A nanobody against an invasion associated locus B family protein

How can a flexible loop hold on to a set of strands where greasy side chains lie next to charged ones? Covering the grease is favorable, but any polar group buried along the way needs a new partner. That was the problem posed by this site on an invasion associated locus B family protein from Nitrincola.

The target sequence was: MIKMNILRSSLLLTLFLSSVTFAQTPQTTAYQDWVGICAEVQGQERCEIQQVLNMENEQGNTRLLRATVSKLDNQLIMQLLMPLGLDVRPGVVMQVDEGEEFSAPFLTCVQEGCLVAIPLDESRLTALRSGSVAKVGFRPFNTDQTLVLELSLMGFTRASQTVK

The starting nanobody was: EVQLVESGGGLVQAGGSLRLFCAASGFTFSSYSMAWLRQAPGKRREWVATISRRGSTYYADSVKDRFTISRDNAKNTVSLQMNSLKPEDTAIYFCARTEILIAIGSSEGYEYWGQGTQVTVSS

This is the structural model for those sequences.
């Protein structure tokens, strides 16, 4: 009799603890090579999209590029988070497929890397939504090197339409 | 463990052709871009060609229209068809895994590559 009452009380306590467990996490959705990330901020749903390019070696994993598209003041902005140790003077060069190249300056460097912000006006947004690849060119500091990364535009149209 | 094994090198007359092969293992091959680099005697290793994970191809100016890079994701192989070979193409050729499409003047950012295969083009 005493065992059954203790066991039932333990089951009720376990069930109650399980019922009170809750966590808030951002909702993520895959759009081919882009990931949509939505979370509630101050009572409003905010959504952005991102793609991350990494280099993996024997010493670990190094981010080469994080591209994020978000909305700021009713404008879509693409932010590129680049690694530290770049020559910031020439900025980055971007080209969608075989379209015209344009350069964008570095905005600032923080502990996580150096940021480039690219306002997506109608022309740029149309190019990104109709393209397959955005090439991102940059130069490591104090070298004669030029490196170009591939930012995939597969899924960009649908992903970018979710940004709010 | 990442492994890349190059093969298909050899001695060839100027104007001839060779096909290089790279066998990959130890990673999800289809998720990476693959590149060929080369190192001539007394020179730095230089980028030659890249094939992206989606199949887009990129070439150094010195080999454009003569070399063709391709991949077979079912066999985890990348190959380099080299036509109209010149003595200047004499080098050890390396296969590499990468996220870098184009690397003018550099072999930086290629952390996984094989032991190489020798290509010698006689004049």
């Amino acid at each position: 009799m005493i065992k059954m009452n203790i066991l039932r009380s333990s089951l009720l306590l376990t069930l109650f603890l399980s019922s009170v467990t809750f966590a808030q996490t951002p909702q993520t959705t895959a759009y081919q090579d882009w990931v949509g990330i939505c979370a509630e901020v101050q009572g409003q749903e905010r959504c952005e999209i991102q793609q991350v390019l990494n280099m993996e070696n024997e010493q670990g994993n190094t981010r080469l590029l994080r591209a994020t598209v978000s909305k700021l003041d009713n404008q879509l902005i693409m932010q590129l988070l680049m690694p530290l140790g770049l020559d910031v003077r020439p900025g980055v060069v971007m080209q969608v497929d075989e379209g015209e190249e344009f350069s964008a300056p570095f905005l600032t460097c923080v502990q996580e890397g150096c940021l480039v912000a690219i306002p997506l006006d109608e022309s740029r947004l149309t190019a990104l939504r109709s393209g397959s690849v955005a090439k991102v060119g940059f130069r490591p500091f104090n070298t004669d090197q030029t490196l170009v990364l591939e930012l995939s535009l597969m899924g960009f149209t649908r992903a970018s339409q979710t940004v709010k | 463990e990442v492994q890349l094994v190059e093969s298909g090198g050899g001695l060839v007359q100027a104007g001839g052709s060779l096909r290089l092969f790279c066998a990959a293992s130890g990673f999800t091959f289809s998720s990476y871009s693959m590149a060929w680099l080369r190192q001539a005697p007394g020179k730095r290793r230089e980028w030659v060609a890249t094939i992206s994970r989606r199949g887009s191809t990129y070439y150094a100016d010195s080999v454009k229209d003569r070399f063709t890079i391709s991949r077979d994701n079912a066999k985890n192989t990348v190959s380099l068809q080299m036509n109209s070979l010149k003595p200047e193409d004499t080098a050890i050729y390396f296969c590499a895994r990468t996220e870098i499409l184009i690397a003018i003047g550099s072999s930086e950012g290629y952390e996984y590559w094989g032991q190489g295969t020798q290509v010698t083009v006689s004049s």

Every structure and effect on binding here was computed, not measured. Numbering is sequential along each chain, without an antibody scheme, and all mutations were in the binder.

At the start, the binder's CDR3 loop paired its backbone with target Thr146 and Val148, while binder Arg44, Arg54 and Arg97 formed salt bridges to the target.

The first mutant, p.Ile100Pro with p.Glu111Ala in CDR3, was predicted to be affinity-lowering. Ile100 had rested against target Leu149, and Glu111 against target Met55 and Asn57. The mutant could not be placed reliably, perhaps because proline constrained the loop. The starting design stayed.

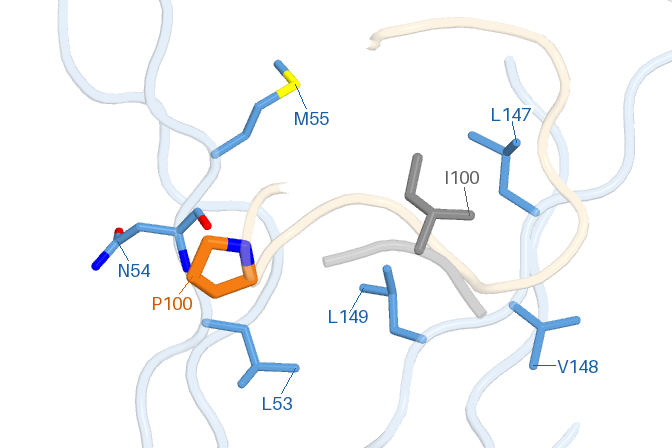
Mutation p.Ile100Pro is overlaid on the earlier pose near target Leu147 and Leu149, with the old side chain gray, the new one orange and target residues blue. The close-ups each come from a single predicted structure, whose polar contacts are dashed; only those that persist from model to model count as bonds in the text.

Provided p.Glu99Asn and p.Glu111Ala were present, the binder's hold was predicted to tighten. In CDR3, Glu99 had only grazed the target, whereas Asn99 met target Leu53 and hydrogen-bonded to the backbone at Asn54 and Glu150. Ala111 lay against target Met55 and Glu56. Shedding negative charge near target glutamates plausibly helped, and both mutations were kept.

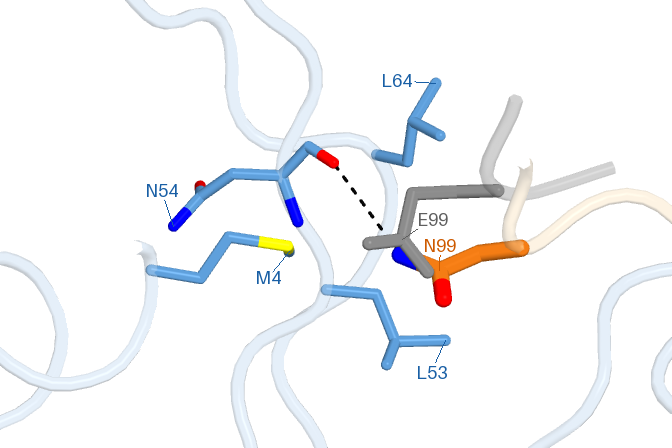
Mutation p.Glu99Asn is shown with target Leu53, Asn54 and Leu64.

Under p.Ile102Ala and p.Ile104Thr, modelled binding was worse than for the best design so far. Both CDR3 positions kept their backbone bonds, but residue 104 stopped packing against target Thr146, and binder Ser106 left target Gln145. The smaller side chains probably buried less surface. Neither was kept.

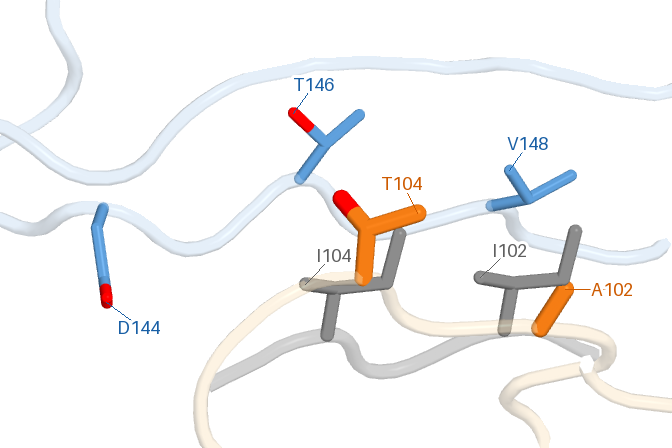
Mutations p.Ile102Ala and p.Ile104Thr are shown with target Thr146 and Val148.

For p.Tyr58Trp with p.Tyr112Phe, binding was expected to be weaker. In CDR2, Tyr58 had brushed target Lys135, and tryptophan found no lasting contact. In CDR3, Phe112 still touched target Glu56 but lost the hydrogen bond to it, a possible cost of removing the hydroxyl. The pair was dropped.

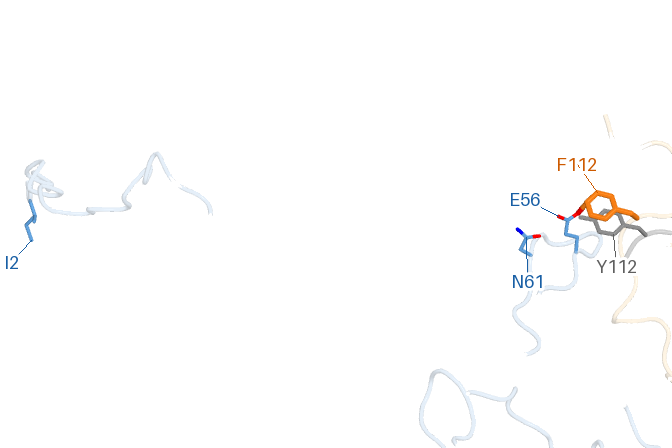
Mutation p.Tyr112Phe is shown with target Glu56 and Asn61.

Introduced together, p.Asn99Glu and p.Ile100Leu compromised the predicted affinity and were discarded. No dependable pose emerged to show what became of the Asn99 hydrogen bonds or the Ile100 contact with target Leu149. Restoring an acid near target Glu150 may have hurt.

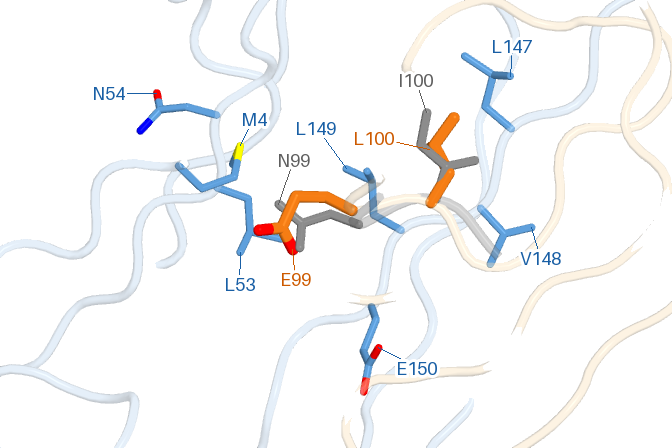
Mutations p.Asn99Glu and p.Ile100Leu are shown with target Leu53, Leu149 and Glu150.

Following p.Ile100Arg and p.Ser106Met in CDR3, computed binding was sharply reduced. The old residues had touched target Leu149 and Gln145, respectively. With the new placement uncertain, contacts could not explain the loss, and the design stayed as it was.

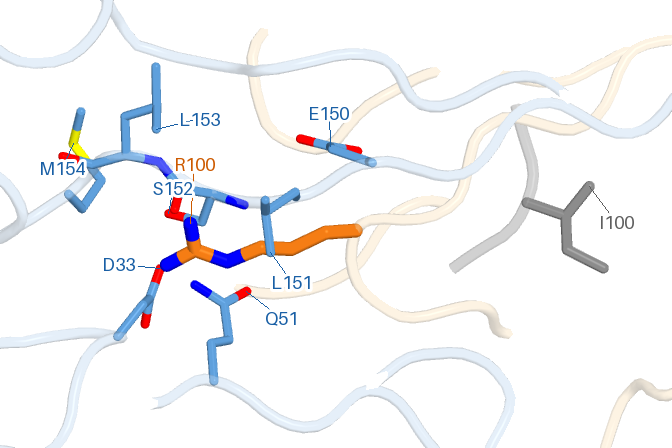
Mutation p.Ile100Arg is overlaid on the earlier pose, with target Asp33, Gln51 and Glu150.

The mutant carrying p.Arg54His and p.Asn99Tyr was predicted to be strongly affinity-enhancing. In CDR2, residue 54 moved from target Ser132 to Met154. Tyr99 kept the contact with target Leu53 and the backbone bond to Glu150, but lost the bond to Asn54. Binder Arg53 and Tyr58 gained contacts, while packing against target Glu56 fell away. Better seating of CDR2 may explain the gain, and both mutations were carried forward.

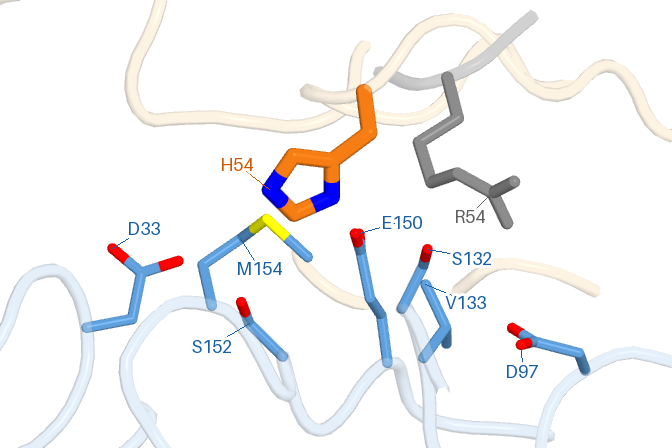
Mutation p.Arg54His is shown with target Ser132, Glu150 and Met154.

With p.Ser33Arg and p.Tyr58Arg present, the hold was predicted to loosen greatly. Ser33, in CDR1, had hydrogen-bonded to target Glu150, and Tyr58 had leaned on target Lys135. Crowding at the former and repulsion at the latter were plausible, though no reliable structure supported either. Both were rejected.

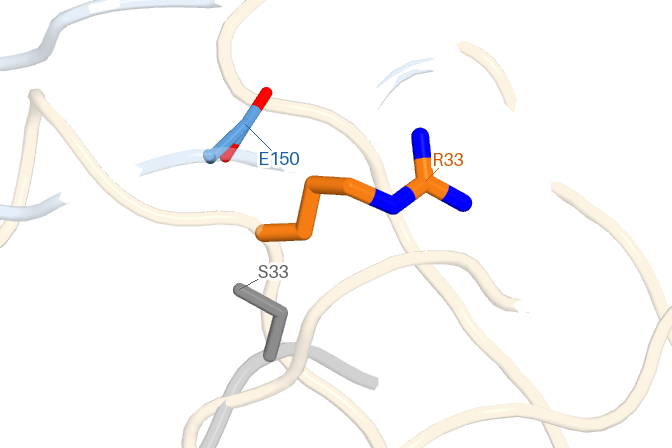
Mutation p.Ser33Arg is shown with target Glu150.

Under p.Ser33Phe and p.Tyr99Trp, modelled binding was far worse, and neither was retained. Phenylalanine could not replace the serine's hydrogen bond to target Glu150, and tryptophan may have been too bulky beside target Leu53. The binding geometry was left unresolved.

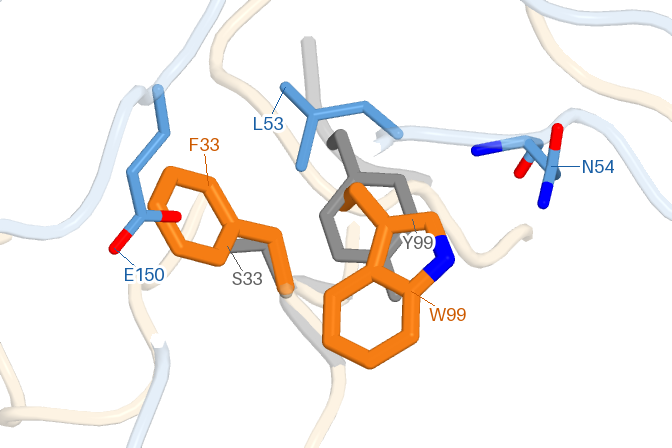
Mutations p.Ser33Phe and p.Tyr99Trp are overlaid on the earlier pose near target Leu53, Asn54 and Glu150.

For p.Ile100Arg with p.Ile104Thr, binding was expected to be stronger than for the best design so far. The binder shifted, and residue 100 exchanged target Leu147 and Leu149 for Leu53, Leu64 and a hydrogen bond to the Asn54 backbone. Arginine can suit such a spot, having a greasy stem and a polar tip. Thr104 added a hydrogen bond to the target's Thr146 backbone, and binder Ser52 and Ser56 took over from Ser33 at target Glu150. Both mutations were kept. Each had appeared in a losing pair, so context evidently mattered.

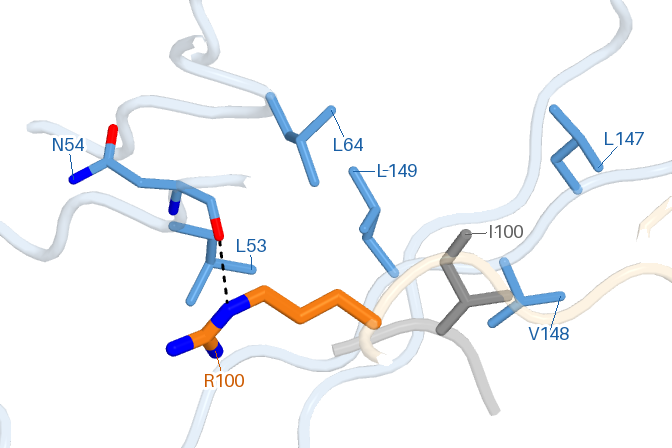
Mutation p.Ile100Arg is shown with target Leu53, Asn54, Leu64 and Leu149.

Introduced next, p.Ser52Asn in CDR2 and p.Ala103Met in CDR3 badly compromised the predicted affinity. The pose changed, and residue 103 moved from target Gln145 to Leu147 and Val148. Binder residues 52, 54 and 56 all lost their hydrogen bonds to target Glu150, which new salt bridges elsewhere apparently could not repay. The pair was set aside.

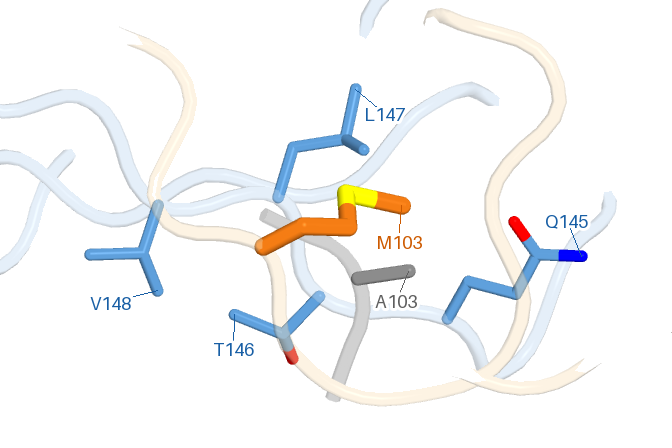
Mutation p.Ala103Met is shown with target Gln145, Leu147 and Val148.

Following p.Tyr58Phe and p.Glu108Lys, computed binding was greatly reduced, and both were dropped. Tyr58 had hydrogen-bonded to target Glu150, while Glu108 in CDR3 had only skimmed target Gln145. The missing hydroxyl was a natural suspect, but the pose was uncertain and the charge reversal could also have contributed.

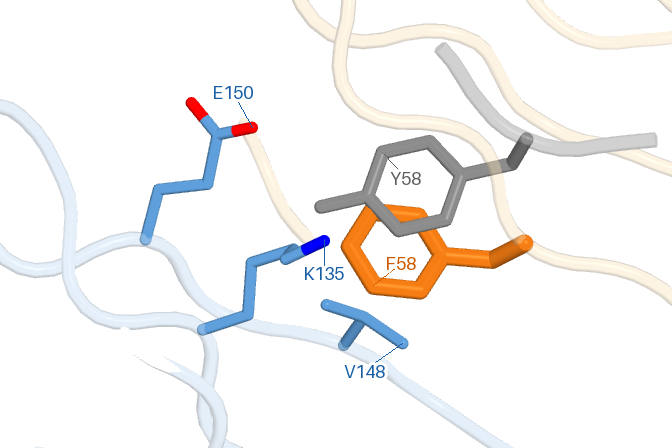
Mutation p.Tyr58Phe is shown with target Lys135, Val148 and Glu150.

The mutant combining p.Arg100Leu and p.Ile102Arg was predicted to be strongly affinity-lowering. Leu100 fell back onto target Leu147 and Leu149, without the bond to Asn54. Arg102 kept its backbone bond to target Val148 but lost the packing there and brought positive charge close to target Lys135, probably a repulsive encounter. The binder shifted, and its Ser52 and His54 lost their bonds to target Glu150. Neither mutation was kept.

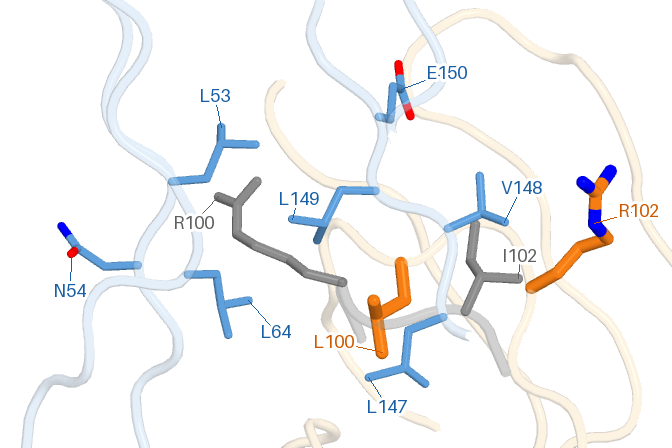
Mutations p.Arg100Leu and p.Ile102Arg are shown with target Leu53, Val148, Leu149 and Glu150.

With p.Ile102Leu and p.Thr104His present, the hold was predicted to loosen markedly, and the pair was discarded. The old residues had paired with target Val148 and Thr146, and the mutant had no trustworthy pose. Isoleucine and threonine branch at the beta carbon and favor extended strands, so replacing them may have unsettled that pairing.

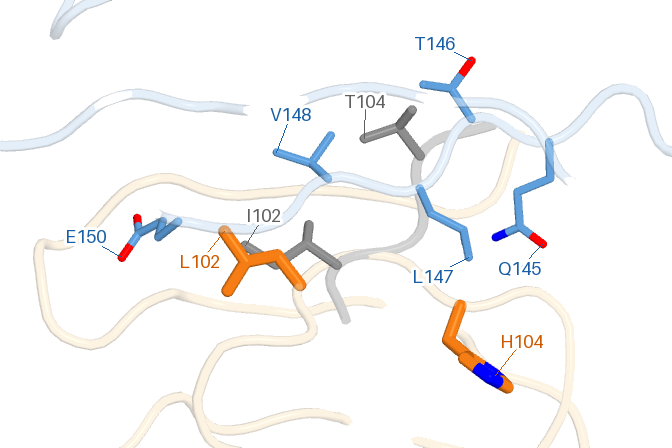
Mutations p.Ile102Leu and p.Thr104His are shown with target Thr146, Val148 and Glu150.

Under p.Ser52Pro and p.Ile102Leu, modelled binding was far worse, and neither was adopted. Proline removed the hydroxyl that had bonded to target Glu150, and leucine may have fitted target Val148 poorly. Without a convincing pose, both explanations remained tentative.

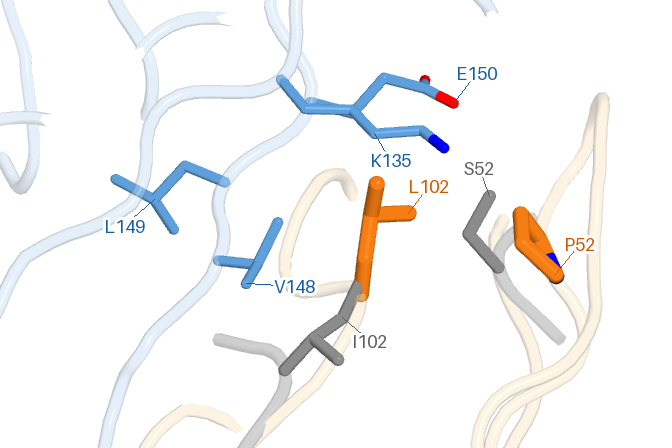
Mutations p.Ser52Pro and p.Ile102Leu are shown with target Lys135, Val148 and Glu150.

The best design overall was therefore the tenth mutant, which differed from the start by p.Arg54His, p.Glu99Tyr, p.Ile100Arg, p.Ile104Thr and p.Glu111Ala. Its interface was modelled with confidence, and its predicted binding was far better than the starting design's.

Its sequence was: EVQLVESGGGLVQAGGSLRLFCAASGFTFSSYSMAWLRQAPGKRREWVATISRHGSTYYADSVKDRFTISRDNAKNTVSLQMNSLKPEDTAIYFCARTYRLIATGSSEGYAYWGQGTQVTVSS

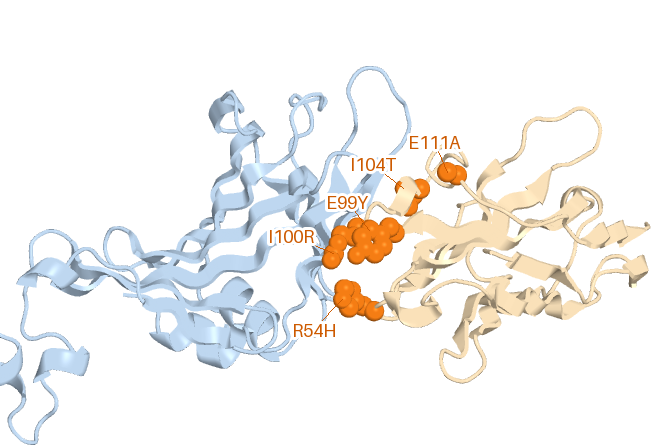
The final complex is shown with the target pale blue, the binder pale orange and side chains that differ from the start as orange spheres.

What did this target want? Because mutations came in pairs, single-position preferences remain inferences. The predictions favored a CDR3 paired with target Thr146 and Val148 through beta-branched Ile102 and Thr104, with small Ala103 and Ser106 beside target Gln145. They favored binder Tyr99, Arg100 and Leu101 covering the target's leucine and methionine patch, and hydrogen-bond donors at binder Ser52, His54, Ser56 and Tyr58 surrounding target Glu150. They argued against an acid at binder position 99, bulk at 33, positive charge facing target Lys135, proline at binder positions 52 or 100, and giving up the donors around target Glu150.